User: The target is a bacterial XRE family transcriptional regulator: MPTSKRPASDARKVFGIRLREARWERDLTLEDVAEKADMNWSYIAQVERGERNVSIDNLAALADAVDMALPDLLQPLPAGTDDQKTQAVSKKKKQTNG
The starting design is an antibody Fv: VH: EVQLVESGGGLVQPGGSLRLSCAASGYTSSSGITHWVRQAPGKGLEWIGGIRTGSGKTIFSPKFKGRFTISADTSKNTAYLQMNSLRAEDTAVYYCAREDFLDDRTYWGQGTLVTVSS VL: DIQMTQSPSSLSASVGDRVTITCRASSSSIYYEVHWYQQKPGKAPKLLIYSDNRLLSGVPSRFSGSRSGTDFTLTISSLQPEDFATYYCQQGHDPTLPWTFGQGTKVEIK

Modelled complex:
């Protein structure tokens, strides 16, 4: 009985951010990507927000639409952003990135 | 958290020039966009243009192209609005705002007042 | 050349009233999401709702947004004293498109 709703995974968030980054760097609108990927622009907006459980075929289609290899869209986010958030949350303690 | 602070507003004579600054903190992304928006007294919000701070690429409302230019200095996390040939109708509060691919929000500064008066 | 037309331009309402503000895009080719802002005199615009209907953290649940085609709606289900302000819709959070604001809707106390 697979009725449990899965929360957004780190992979959804990473792909969504990387897709949006690639799209912005290429000056592509959501509709430009939608046309290339044969998808609805609102679906792609939701993917970029990490709100969709995306099939591997759709991930591949989106990567092709922004001229990226799929593994490149799954690369971890920069540690600097995470370090700043970690430091802001626990500013009373020195972190190893200092 | 992204924070924006505008500066450089003030009183200027018609025909004069003024440069506004938008200093940003709390972000490291080069693919974000800094926008300039103005609001004349008692009027609505009016978009001037934006700059992708990493590449320096700009987009402008046709109304302002030619008199206003937008630039950025990424080493200072600062964007600029250069305003030339100022007129009385350019009197407004000038805001900078920012969007980034890291979230779905826009962030706004407090605004800086520009008054063009003889 | 997308324009966002807000209606009404102003309204008078009492505390407890349901308030509806509409923003309409001028082109059927609008494929982008709309933000809603609240602005009080002397203050910068404050984002309330992003991506048509998503409330920013800390925004009261009496605020809601919806879309139907090119029509976008901001609703305040039970108006409170702090809600008297001017509201703007905004389109164009895509990197290649200009930002376009509606003209604003001033919500005044009756």
How does it sit?

Model: All structures and binding effects here are computed, not measured. H: and L: mark the heavy and light chains, each numbered sequentially; residues without a prefix are the target's.

H:I33, H:E99 and L:P95 gather around W24, while H:F101 in CDR-H3 lies against I17, R20, E21 and W24. L:Y31, L:E33 and L:R67 rest on W41. Salt bridges join H:R52 and H:K57 to D27, H:D104 to R20, L:D94 to R23, L:E33 to R49, and L:R54 to E51. This design is our first reference.

User: What does H:D103E+L:D94M do?

Model: It is predicted to weaken binding greatly. The candidate has no reliable pose, so its contacts are unknown. Methionine cannot reproduce the L:D94 salt bridge with R23, a plausible cost, though the change at H:D103, whose backbone bonds to R20, may also matter.

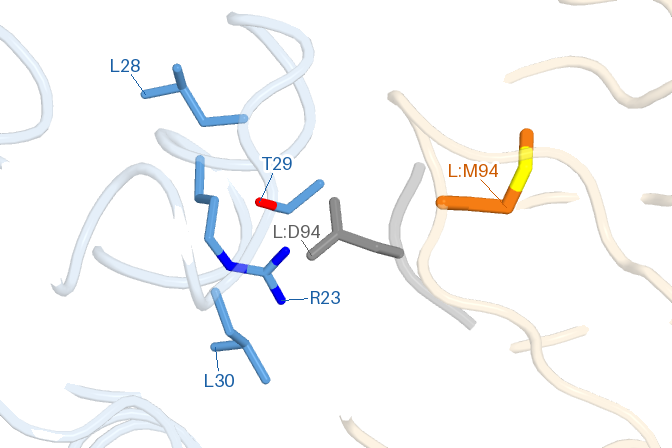
L:D94M beside R23, T29 and L30, with the old side chain gray, the new one orange and target residues blue. Throughout, dashed lines are the polar contacts of just the one model drawn; some don't hold up in repeat predictions, and the text doesn't count them.

User: And H:E99P+L:Y31F?

Model: The modelled interface deteriorates. Proline hardly reaches W24, which H:E99 lies against. L:F31 stays on W41 and adds a backbone hydrogen bond there, but leaves E31. The binder also shifts, pulling H:F101 off I17 and L:R67 off W41.

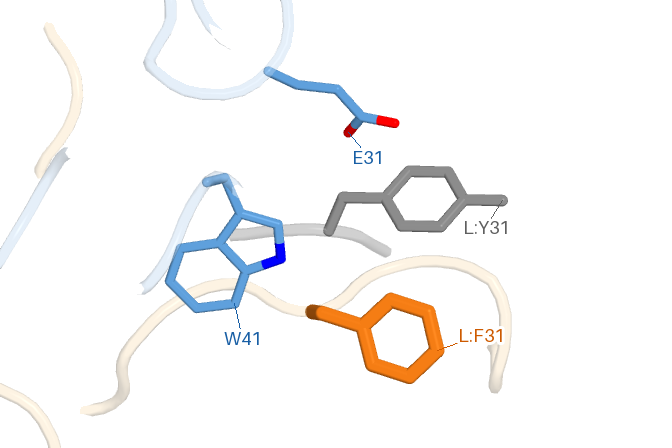
L:Y31F with E31 and W41.

User: How about H:F101W+L:Y32F?

Model: Predicted binding is reduced. H:F101 is central to the interface and L:Y32 only grazes T29 and W41, but with no dependable pose, neither substitution can be singled out.

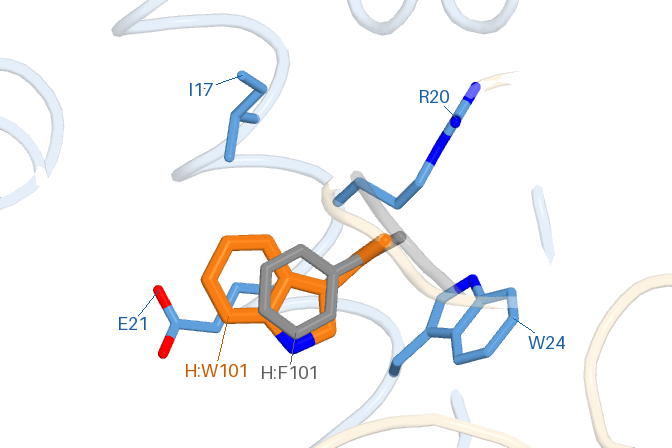
H:F101W with I17, R20, E21 and W24.

User: What about H:G32V+H:D100Y?

Model: This pair is expected to hurt. Both original residues only brush W24, and the larger ones add little: valine finds no consistent partner, and tyrosine skims R20 and W24. In a shifted pose, H:L102 meets I17 and T81 and H:D104 pairs with R49, but H:E99 leaves W24 and L:R67 leaves W41.

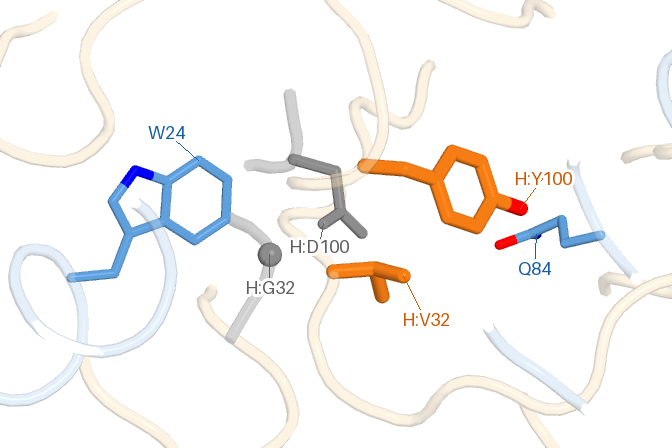
H:G32V and H:D100Y with W24 and Q84.

User: And H:F101W+L:R54T?

Model: It is expected to reduce affinity, and the pose is too uncertain to interpret. Threonine removes a positive charge near the like-charged R49, but also gives up arginine's salt bridge with E51. That loss cannot be separated from the tryptophan's effect.

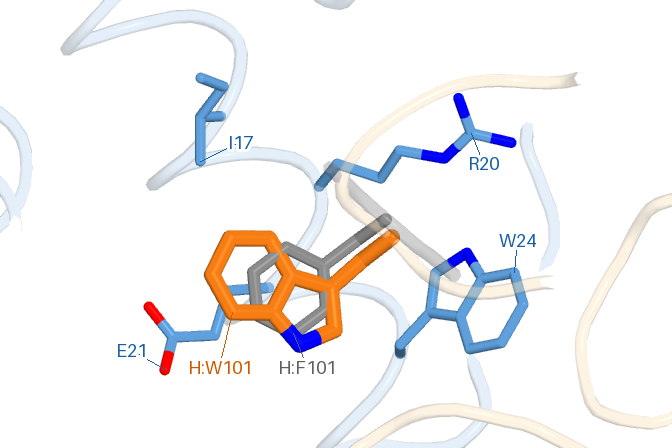
H:F101W among I17, R20, E21 and W24.

User: How does H:F101Y+L:H93W fare?

Model: The modelled interface deteriorates sharply, with no clear pose. Tyrosine adds just a hydroxyl, whereas tryptophan adds considerable bulk where L:H93 lightly touches W24. Crowding in CDR-L3 is possible, but only a guess.

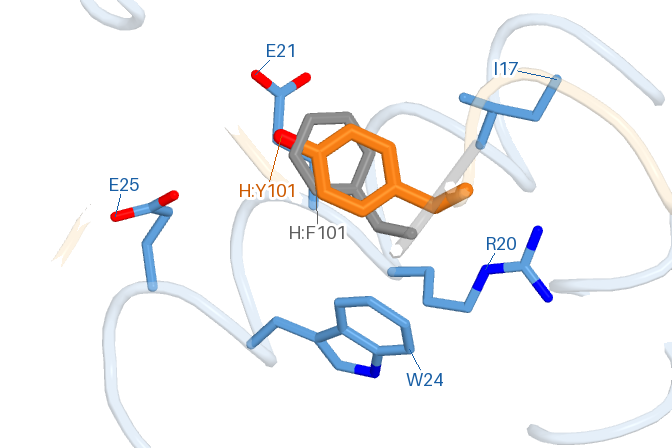
H:F101Y with I17, R20, E21, W24 and E25.

User: And H:F101Y+L:Y32V?

Model: Predicted binding drops. The binder moves, and H:Y101 keeps only R20 of the phenylalanine's partners. Valine loses the faint contacts of L:Y32, and L:R67 leaves W41, although L:Y31 gains L30. Thinner packing may explain the result.

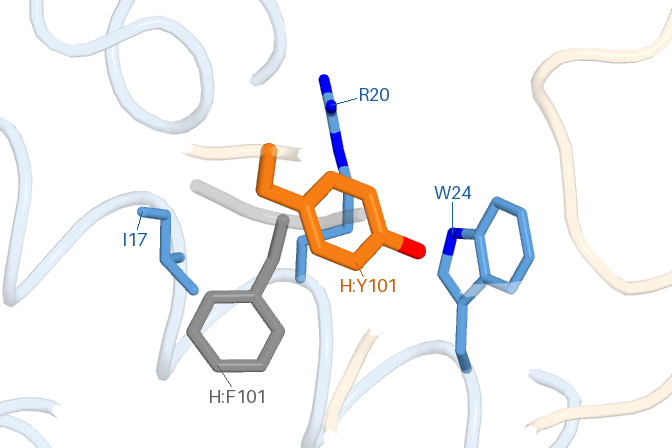
H:F101Y with I17, R20 and W24, the old binder overlaid on the new pose.

User: What happens with H:E99W+L:P95L?

Model: This is expected to hurt badly, and no trustworthy pose emerges. Both original residues lie against W24, so enlarging them may overfill that space. Replacing proline could also loosen CDR-L3.

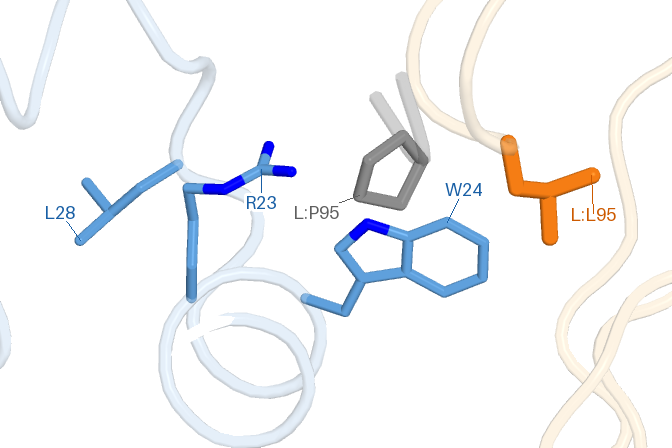
L:P95L with R23, W24 and L28.

User: And H:S31L+H:F101Y?

Model: The pair is predicted to strengthen binding. Where serine only grazes W24, H:L31 packs against E21 and E25, whose side chains offer nonpolar carbons below their charged tips. H:Y101 preserves the phenylalanine's contacts, and H:D104 gains a salt bridge with R49. The leucine's added packing is a likely contributor, though not tested alone. This candidate becomes the reference.

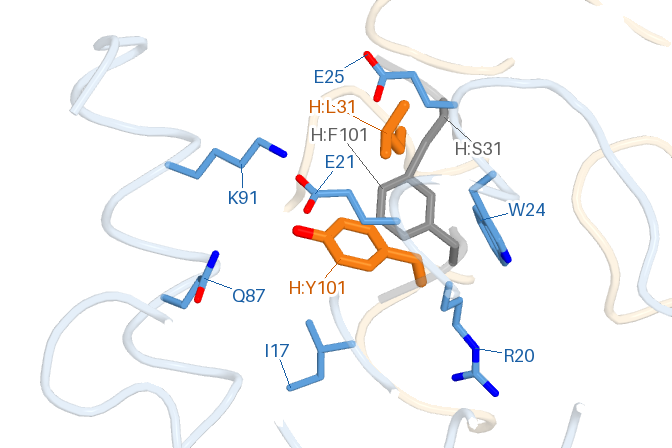
H:S31L and H:F101Y with I17, R20, E21, W24 and E25.

User: From there, what does H:S29T+H:Y101W do?

Model: The modelled interface improves. H:T29 just reaches G80, where serine has no steady partner, and H:W101 covers R20, E21 and W24 but loses I17 and the backbone bond to R20. The pose shifts: H:L31 leaves E21 and E25, and H:R52 leaves D27. However, H:G26, H:Y27 and H:T28 now hydrogen-bond to the target's backbone at D83, G80 and T81, respectively.

This new grip by CDR-H1 may outweigh the losses. Since tryptophan also appears in earlier, poorer candidates, its value seems to depend on context. Both substitutions join the reference.

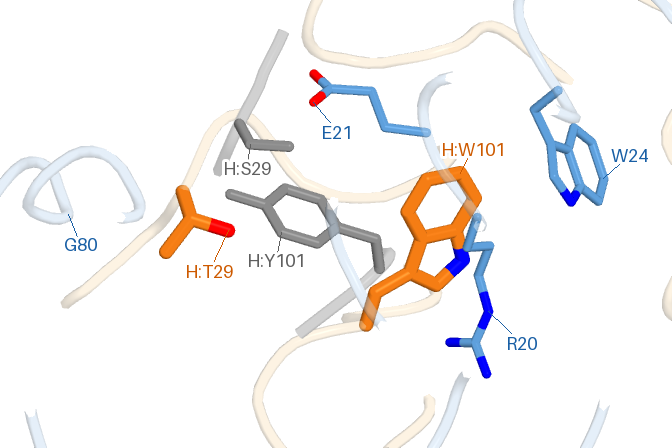
H:S29T and H:Y101W with R20, E21, W24 and G80, the old binder overlaid on the new pose.

User: What about H:R52H+L:D94L?

Model: It is expected to reduce affinity. Both new side chains settle against W24, but H:R52's salt bridge, now with E25, disappears. So do L:D94's bridge with R23, packing on T29 and hydrogen bond to the L30 backbone. The added packing apparently cannot compensate.

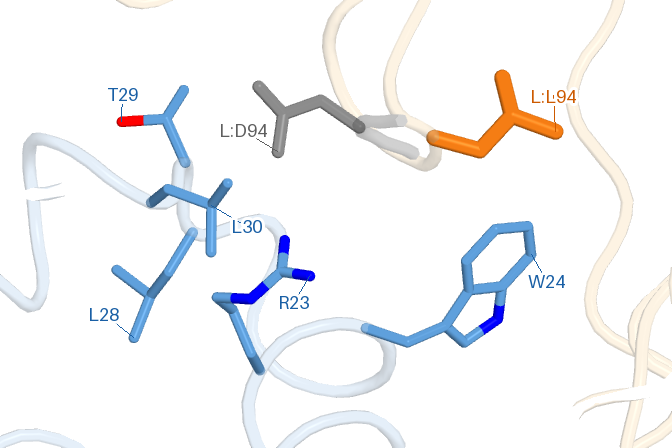
L:D94L with R23, W24, L28, T29 and L30.

User: And L:D94L+L:P95G?

Model: Predicted binding is reduced. Leucine rests on R20 and bonds to R23 through its backbone, but cannot form a salt bridge. Glycine gives up proline's packing on W24, D27 and L28, and H:W101 also leaves W24. New contacts elsewhere, including H:D104 pairing with R20, do not seem to cover these losses.

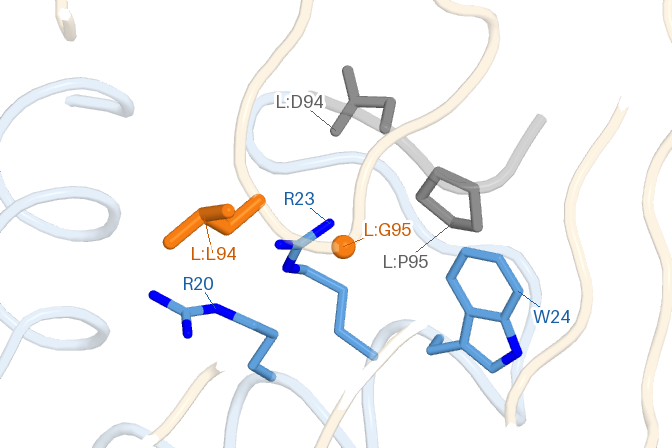
L:D94L and L:P95G with R20, R23 and W24, the old binder overlaid on the new pose.

User: How does H:W101F+L:Y31S compare?

Model: It is predicted to weaken binding. Phenylalanine recovers its starting contacts and H:L31 returns to E21 and E25, but the shifted pose breaks the bonds from H:G26 to D83 and H:Y27 to G80. Serine hardly reaches W41, which the tyrosine ring covers. Either loss could be responsible.

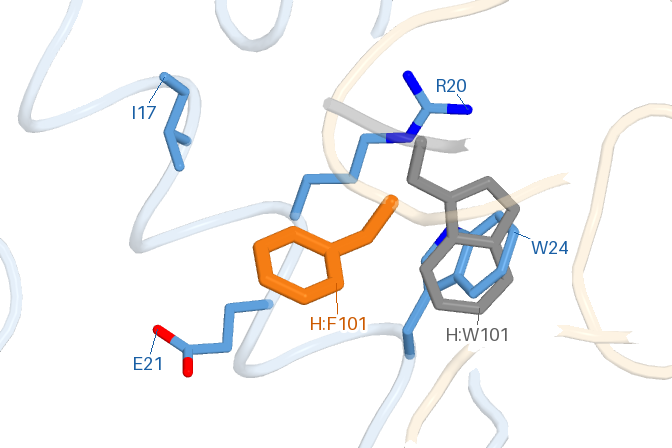
H:W101F with I17, R20, E21 and W24, the old binder overlaid on the new pose.

User: And L:E33Y+L:Y50W?

Model: The modelled interface gets worse. Replacing L:E33 removes its salt bridge with R49 and its packing on W41, and both new rings merely skim R49. L:S51 loses its hydrogen bond there too, suggesting that this arginine prefers polar partners to extra aromatic bulk.

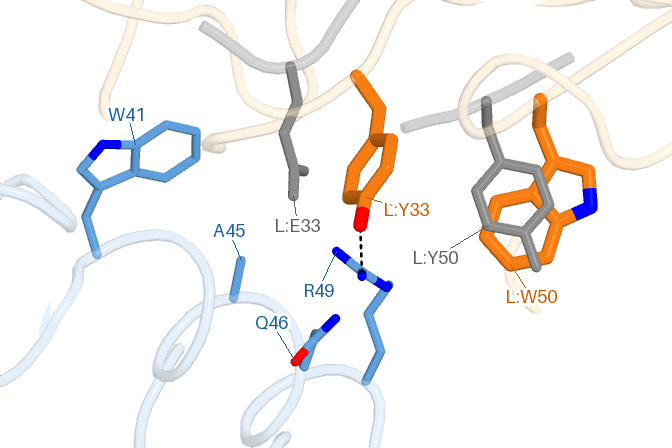
L:E33Y and L:Y50W with W41, A45, Q46 and R49.

User: What does H:G26H+L:H93W give?

Model: A large drop in predicted binding. H:H26 loses glycine's backbone bond to D83, and the H:Y27 contacts with G80 and H:T28 bond to T81 go too, although H:Y27 now bonds to T81. L:W93 only brushes W24. Both candidates carrying L:H93W fare very poorly, making it suspect, but it never appears alone.

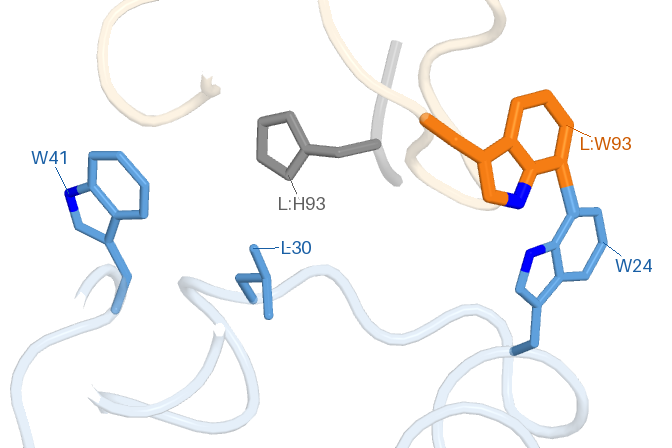
L:H93W with W24, L30 and W41.

User: And H:Y27W+H:I33V?

Model: This is expected to hurt. H:Y27 packs against G80 and D82 and bonds to the G80 backbone, whereas tryptophan finds no stable contact. H:G26 also lets go of D83. Valine still meets W24, so the loosened CDR-H1 is the likelier cause.

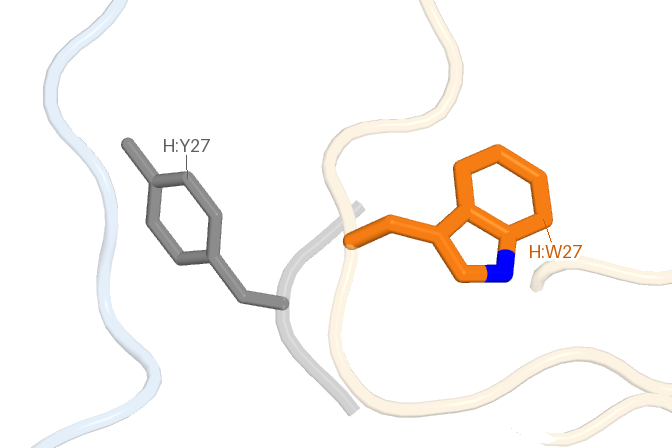
H:Y27W, the old binder overlaid on the new pose, with no target residue near enough to draw.

User: What about H:R52L+L:Y32F?

Model: It is expected to enhance affinity. Leucine trades the E25 salt bridge for packing against both W24 and E25, while L:F32, like tyrosine, only grazes W41. CDR-H1 rearranges its hydrogen bonds: the earlier ones give way to bonds from H:G26 and H:Y27 to T81. A nonpolar side chain plausibly suits the W24 ring, though neither substitution is isolated. This candidate becomes the reference.

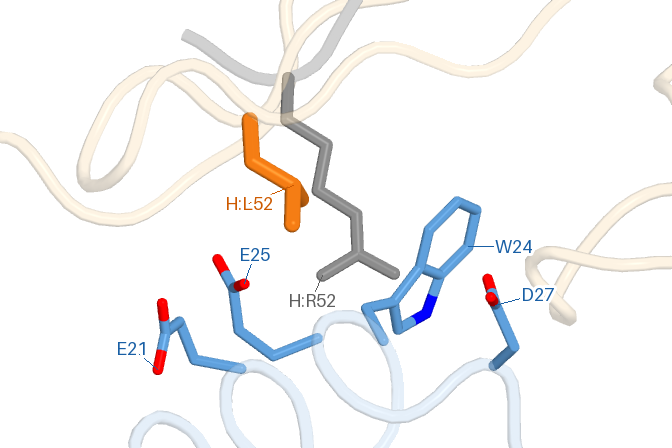
H:R52L with E21, W24, E25 and D27.

User: Which design is best overall?

Model: That last candidate, with far better predicted binding than the start and a confidently modelled interface. It carries H:S29T+H:S31L+H:R52L+H:F101W+L:Y32F: VH: EVQLVESGGGLVQPGGSLRLSCAASGYTTSLGITHWVRQAPGKGLEWIGGILTGSGKTIFSPKFKGRFTISADTSKNTAYLQMNSLRAEDTAVYYCAREDWLDDRTYWGQGTLVTVSS VL: DIQMTQSPSSLSASVGDRVTITCRASSSSIYFEVHWYQQKPGKAPKLLIYSDNRLLSGVPSRFSGSRSGTDFTLTISSLQPEDFATYYCQQGHDPTLPWTFGQGTKVEIK

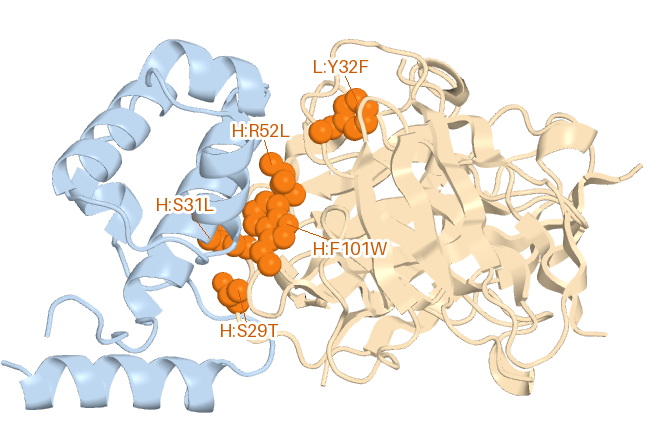
The final complex, target pale blue and binder pale orange, with side chains that differ from the start as orange spheres.

User: What does this target want from a binder?

Model: The predictions favor nonpolar packing along the helical face from I17 to E25. H:I33, H:L52, H:I59 and L:P95 surround W24, while H:L31 and an aromatic at H:101, tryptophan in this setting, cover I17 and E21. CDR-H1, with H:G26 and H:Y27 retained, holds the target's loop around G80 and T81, largely through backbone hydrogen bonds. W41 suits the ring of L:Y31.

Around this core, they favor complementary charges: L:D94 for R23, L:E33 for R49, L:R54 for E51 and H:K57 for D27.

They disfavor making L:D94 or L:E33 uncharged, replacing L:P95 or H:E99, shrinking L:Y31, and putting tryptophan at L:93 or H:27. Because every substitution comes paired with another, these preferences remain inferences.